The target is a DUF4390 domain-containing protein from Gammaproteobacteria.

Target sequence: MGFIMPSCLKHKRLGIITLLFSLSSQQVCSAEFAASIPHVNITLQGSNHELNADIVYRLSPIAKEALENGIPLNWSVHIKIQQAGIFYDTTITESILSYQMQNHALLNLYSVEQAEPSSKNMFSSLTAALNYMSTLRNFHLIDQRLLQSGIKYLVAIRIQFNRETLPTPLRPMSYFNPQWALSSPWTLWQLQN

Starting binder sequence: SEAREALYQALQRAFGGIDDEIFLRILRRHGFSESAQRFAMRLFREHLQMRDQLRAELEALRQ

Modelled complex:
């Protein structure tokens, strides 16, 4: 199972990555600005499995500059519960949390807008806006009564930057410049049942 | 090499036939502010420079 397939750094760090690749054929390309999920804790509260997670977003200089020029940036947090199988894993549920960040330069504020539940929150700094999107607390995963005894379950989590939500003239560039590689790989966590 | 040729061809497919005047008109049609236009024009020119550098490298490899 592979989490990271297309990302290679092509810009100011290209020489370093190319050199390391030349010296070691085992080098795995990594995106300098990839998001990450450093901490995950899954608890059972009553019959509810709940997710607690910390997320780190790494805005590249180009992404930050786009935001400062009023271009909205969109991320999704994808959370899947998978039943582990002998030959393949089966997705049982999927939850998606969507965030749109926008700079309102005339107000000196950043907004973070969510679709579900619908909300719009205003922040006085980019750091505060990012921190709002950086935590999941007591997120409902699944009722334990829906799980079968003796079956292994996995929770798969990914942060996706949604290039397709960029204004149309910028979309082609977003696929060529690794400073737009803002997503995370999929990470897997065992669900204890 | 093959990876550089593929990237060059992709840049040509995306941006071939588009000069600064055409791209700026597209930005204005999409309602970009003046500052967003300057930002987007800088990115566009950087991608054209990347394409031109790739072409030069590929031509040198054929010598």

All the structures and binding outcomes here come from computational prediction, not from measurement.

## Round 1: M50D

Q: Is M50D, in the binder's third helix, bad news for predicted binding?

A: Yes, very bad news. The model can no longer place the binder on the target with confidence. Met50 has no consistent contact with the target, so no lost contact explains this. Aspartate is charged and a poor helix former, and it may unsettle the helix. The starting design remains the current lead.

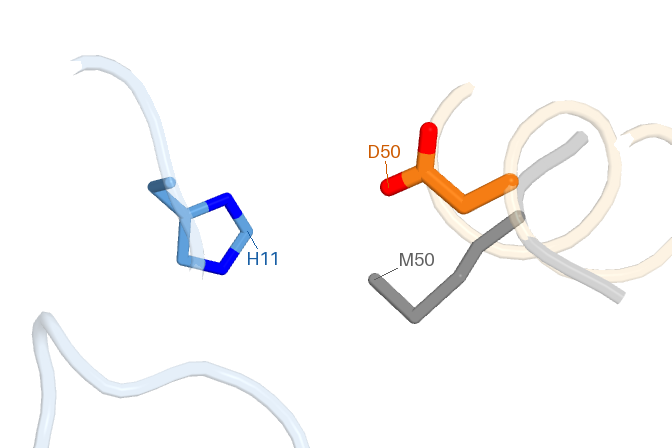
M50D near target His11, with the variant laid onto the earlier pose, the old side chain in gray, the new one in orange and the target in blue. Only one of the repeated predictions is pictured each time, with dashes for its possible hydrogen bonds; the text goes by what most predictions agree on, which may be fewer bonds.

## Round 2: F39K

Q: Where does F39K, also in the third helix, land relative to the current lead?

A: Far below it in the prediction. The binder's Phe39 rests against target Glu65, Ala66 and Ile71, while the lysine variant yields no reliable bound arrangement. A positive charge near Glu65 might look attractive, but it seems unable to make up for the loss of a nonpolar ring. Phe39 stays.

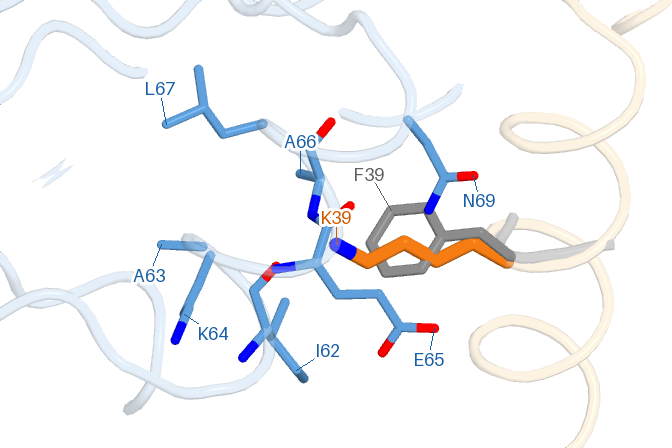
F39K laid onto the earlier pose, among target residues including Ile62, Glu65, Ala66 and Asn69.

## Round 3: F23Y

Q: Is F23Y, in the binder's second helix, likely to gain or lose affinity?

A: It is predicted to gain. Phe23 lies against target Pro169 and Met173. Tyrosine gives up the Met173 contact, but stays on Pro169 and forms a hydrogen bond to its backbone. Aromatic rings sit well on proline, and the added hydroxyl probably helps by fixing this ring in place. The F23Y variant becomes the current lead.

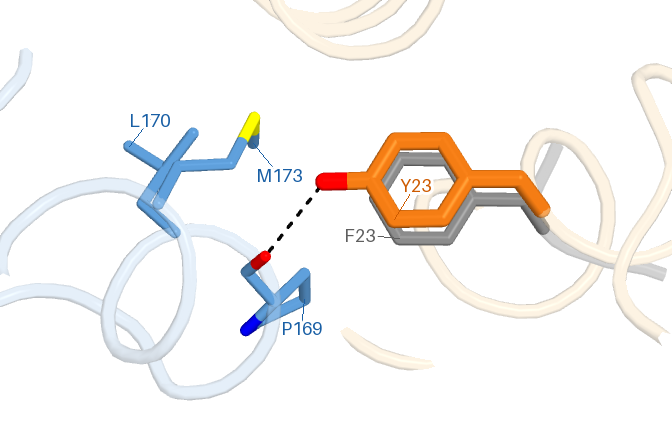
F23Y beside target Pro169, Leu170 and Met173.

## Round 4: F39M

Q: Does F39M spell trouble for modelled binding?

A: No, it is neither good nor bad. Like phenylalanine, the binder's Met39 touches target Glu65 and Ala66, though it trades Ile71 for Asn69 and the binder shifts its position. Set beside the lysine result, this suggests that the site accepts a flexible side chain if it is sizeable and nonpolar. The current lead keeps Phe39.

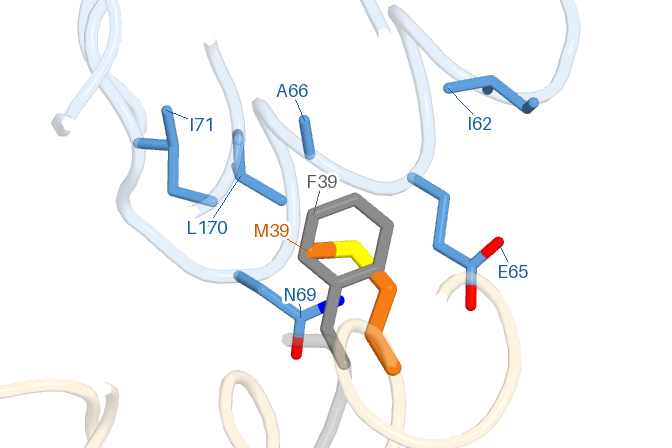
F39M with target Ile62, Glu65, Ala66, Asn69, Ile71 and Leu170.

## Round 5: Y23H

Q: How does Y23H compare with the current lead?

A: It is predicted to fall far below. Histidine still touches target Pro169, but the backbone hydrogen bond is gone and the binder moves. Its Ile26 and His30 come off Pro169, and its Phe15 leaves target Phe176. New contacts with target Pro172, Pro167 and Asn69 apparently do not compensate.

Phenylalanine lacks the hydrogen bond too, so the smaller, more polar ring is probably part of the problem. Tyr23 stays.

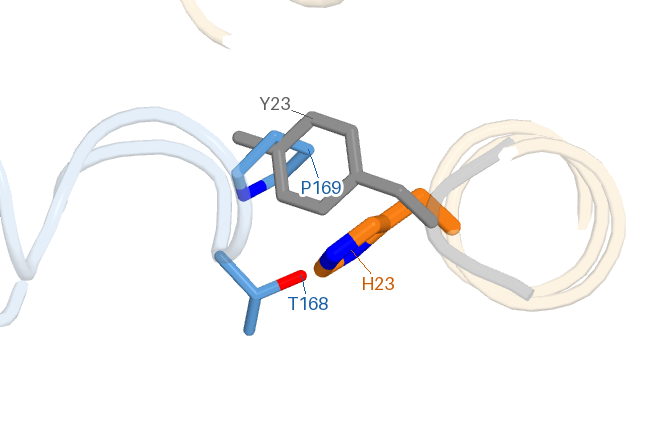
Y23H near target Thr168 and Pro169, with the old binder laid onto the new pose.

## Round 6: A10P

Q: Should we expect A10P, in the binder's first helix, to raise or lower affinity?

A: Neither, as predicted affinity holds about level. Pro10 leans on target Phe176 just as Ala10 does, although the binder's Leu7 and Phe15 lose touch with that ring. Proline usually strains a helix, yet no clear penalty appears here. The edit is not carried forward.

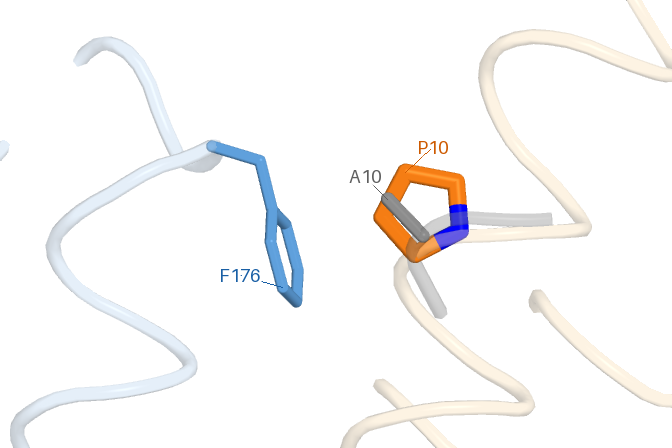
A10P next to target Phe176.

## Round 7: A10L

Q: Is A10L bad news for the binder's predicted hold on the target?

A: No, nor is it good news. Leucine takes over alanine's contact with target Phe176. Elsewhere, the binder's Met50 reaches target Leu23 and its Gln53 reaches target Ile16, while its Phe15 slips off Phe176. Extra nonpolar bulk at position 10 seems to fit without adding much, and the current lead keeps Ala10.

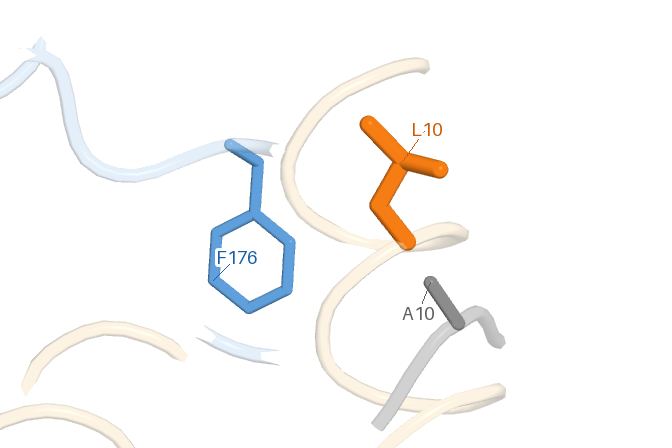
A10L next to target Phe176.

## Round 8: F39W

Q: Where does the prediction put F39W relative to the current lead?

A: Above it. Tryptophan keeps phenylalanine's contacts with target Glu65 and Ala66, swaps Ile71 for Asn69 and Leu170, and hydrogen bonds to Glu65. Its broad ring carries an NH donor, which plausibly suits a patch that mixes polar and nonpolar groups.

Other binder residues adjust and may contribute. Phe32 picks up target Ile71, His30 reaches Thr168 and His47 hydrogen bonds to Asn177, while Phe15 loses Phe176. The current lead now carries F23Y and F39W.

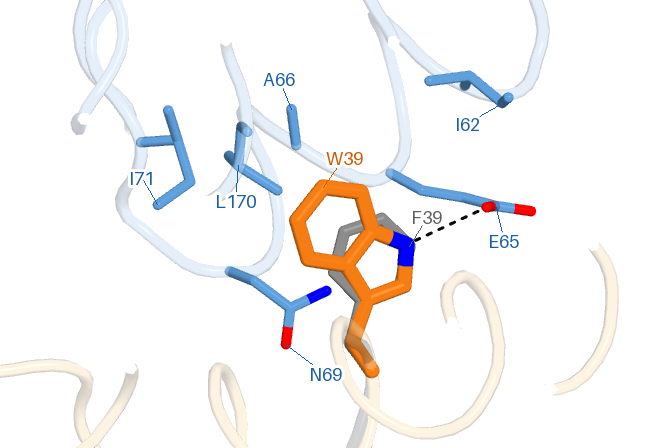
F39W with target Ile62, Glu65, Ala66, Asn69, Ile71 and Leu170, with the old binder laid onto the new pose.

## Round 9: H30N

Q: Is H30N, in the second helix, likely to strengthen or weaken binding?

A: Probably neither, since computed binding is about the same. The binder's His30 touches target Thr168 and Pro169, and the smaller asparagine keeps only Pro169. That suggests that neither the ring nor the Thr168 contact is essential. His30 is retained.

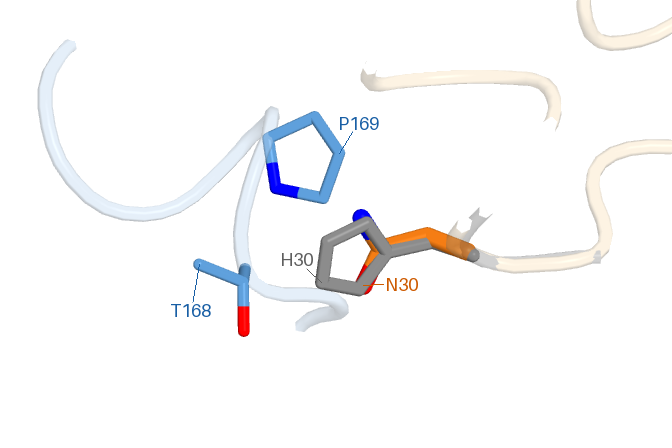
H30N beside target Thr168 and Pro169.

## Round 10: S35K

Q: Would S35K, early in the third helix, hurt predicted binding?

A: No, it neither hurts nor helps. In the current lead, Ser35 only grazes target Asn69. The longer lysine lies against Asn69 and hydrogen bonds to the backbone of target Glu68. Such a bond may do little more than repay the cost of displacing water and restraining a flexible chain. Ser35 stays.

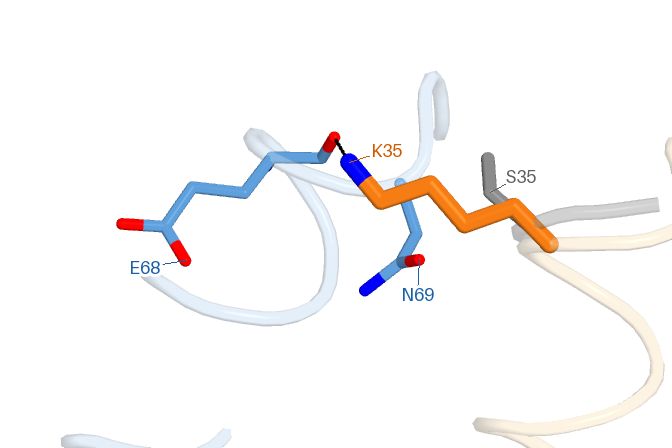
S35K with target Glu68 and Asn69.

## Round 11: S35L

Q: Where does S35L stand against the current lead?

A: On par, according to the model. The binder's Leu35 just brushes target Asn69, as serine does. With small polar, charged and nonpolar side chains all faring alike, this position appears to contribute little. The current lead is unchanged.

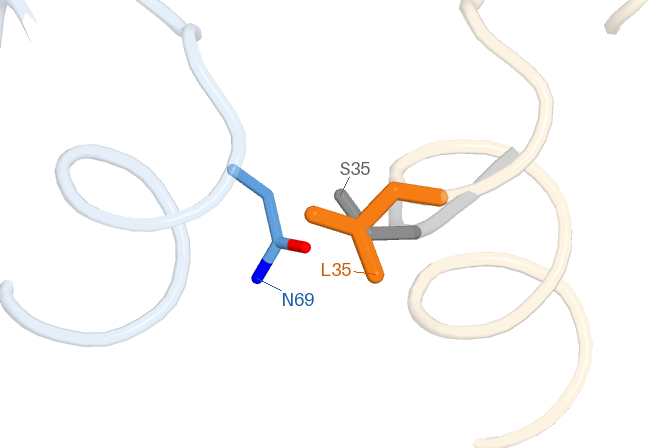
S35L near target Asn69.

## Round 12: L54K

Q: Is L54K, late in the third helix, expected to gain or lose affinity?

A: It is expected to lose a great deal. Neither Leu54 nor Lys54 makes lasting contact with the target in this comparison, yet the binder settles differently. Its Ala10 and Ala14 leave target Phe176, and its His30 leaves Thr168, while its Phe15 meets Pro172 and its Met50 meets Phe176.

The effect looks indirect. Perhaps a charge here disturbs nonpolar packing that positions the helices, but the contacts do not establish a cause. Leu54 stays.

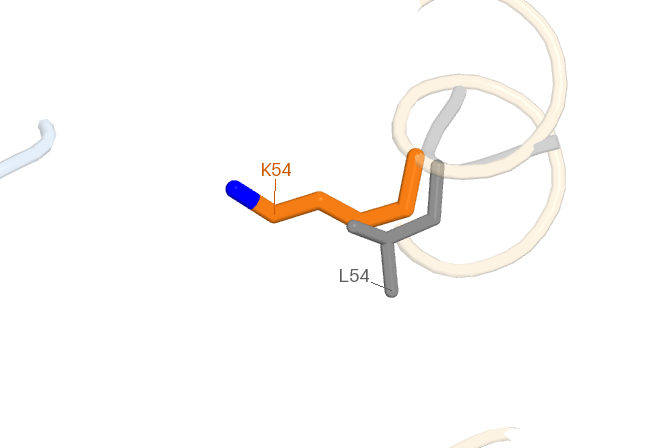
L54K with the old binder laid onto the new pose, and no target residue close enough to draw.

## Round 13: L11I

Q: Is L11I, in the first helix, bad news for modelled binding?

A: No, it is good news. Both leucine and isoleucine at binder position 11 rest on target Phe176, so the contacts alone do not account for the gain. Isoleucine branches closer to the backbone and may fit the ring more snugly. L11I joins F23Y and F39W in the current lead.

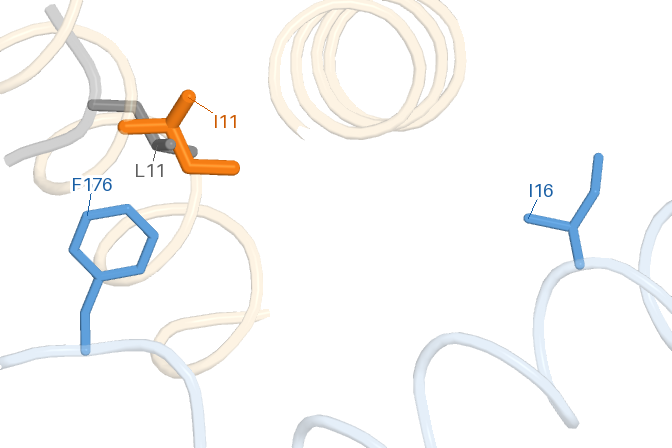
L11I with target Ile16 and Phe176.

## Round 14: A10E

Q: Does A10E land above or below the current lead?

A: It is predicted to land on par. Glutamate keeps alanine's contact with target Phe176, while the binder shifts and its Met50 reaches target Phe21. Position 10 has now accepted proline, leucine and a negative charge, which suggests that it sits at a forgiving edge of the interface. Ala10 remains.

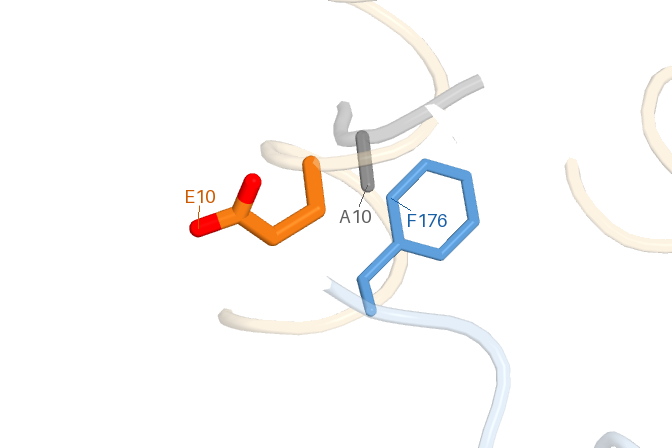
A10E next to target Phe176.

## Round 15: R4Q

Q: Is R4Q, near the start of the first helix, likely to gain or lose affinity?

A: Likely neither, as predicted affinity holds. The binder's Arg4 lies against target Leu20, whereas the shorter glutamine finds no regular partner on the target. That contact appears dispensable, and the edit is not carried forward.

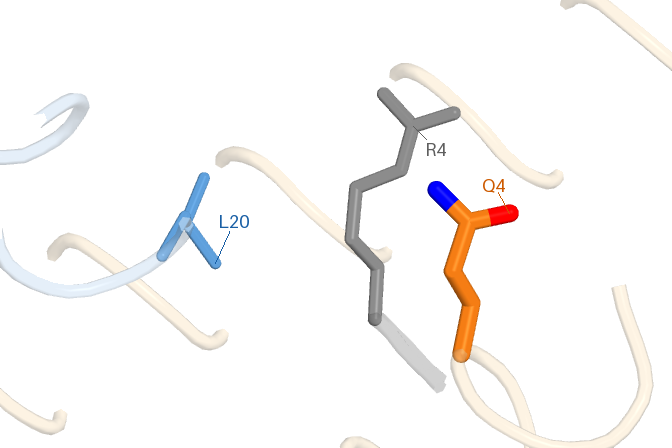
R4Q near target Leu20.

## The resulting design

The best design overall is the round 13 variant, combining L11I, F23Y and F39W. It is predicted to bind far better than the starting design, with a confidently modelled interface.

Final binder sequence: SEAREALYQAIQRAFGGIDDEIYLRILRRHGFSESAQRWAMRLFREHLQMRDQLRAELEALRQ

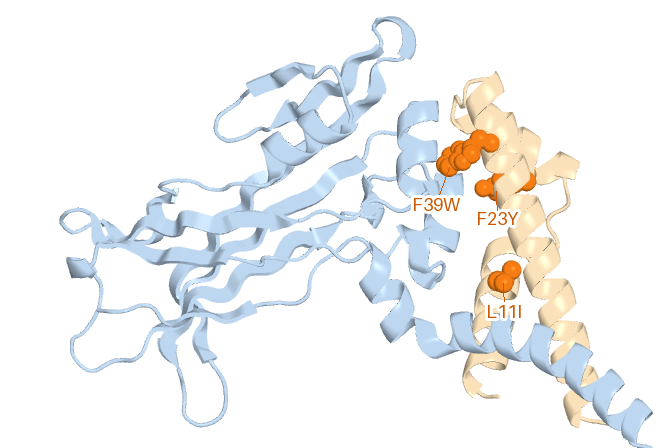
The whole final complex, with the target in pale blue, the binder in pale orange and the side chains that differ from the start as orange spheres.

## What this target wants from a binder

The predictions favor a largely nonpolar interface with well-placed hydrogen bonds on its aromatic side chains. Around target Pro169, that means tyrosine at binder position 23, supported by Ile26, Leu27 and Phe32. At target Glu65 and Ala66, position 39 needs nonpolar bulk. Phenylalanine and methionine serve, but tryptophan, which also bonds to Glu65, does best.

Target Phe176 is covered by the first helix, where isoleucine is favored over leucine at position 11. The binder's Phe15, Leu43 and His47 surround target Met173, with His47 also bonding to Asn177, though these positions were not varied.

Binder positions 4, 10, 30 and 35 tolerate the replacements tried, with no clear gain. The predictions argue strongly against histidine at 23, lysine at 39 or 54, and aspartate at 50. Leu54 does touch target Leu20 in the final model, but neither it nor Met50 had a consistent target contact when edited, so even nonpolar residues that seem idle may be worth keeping.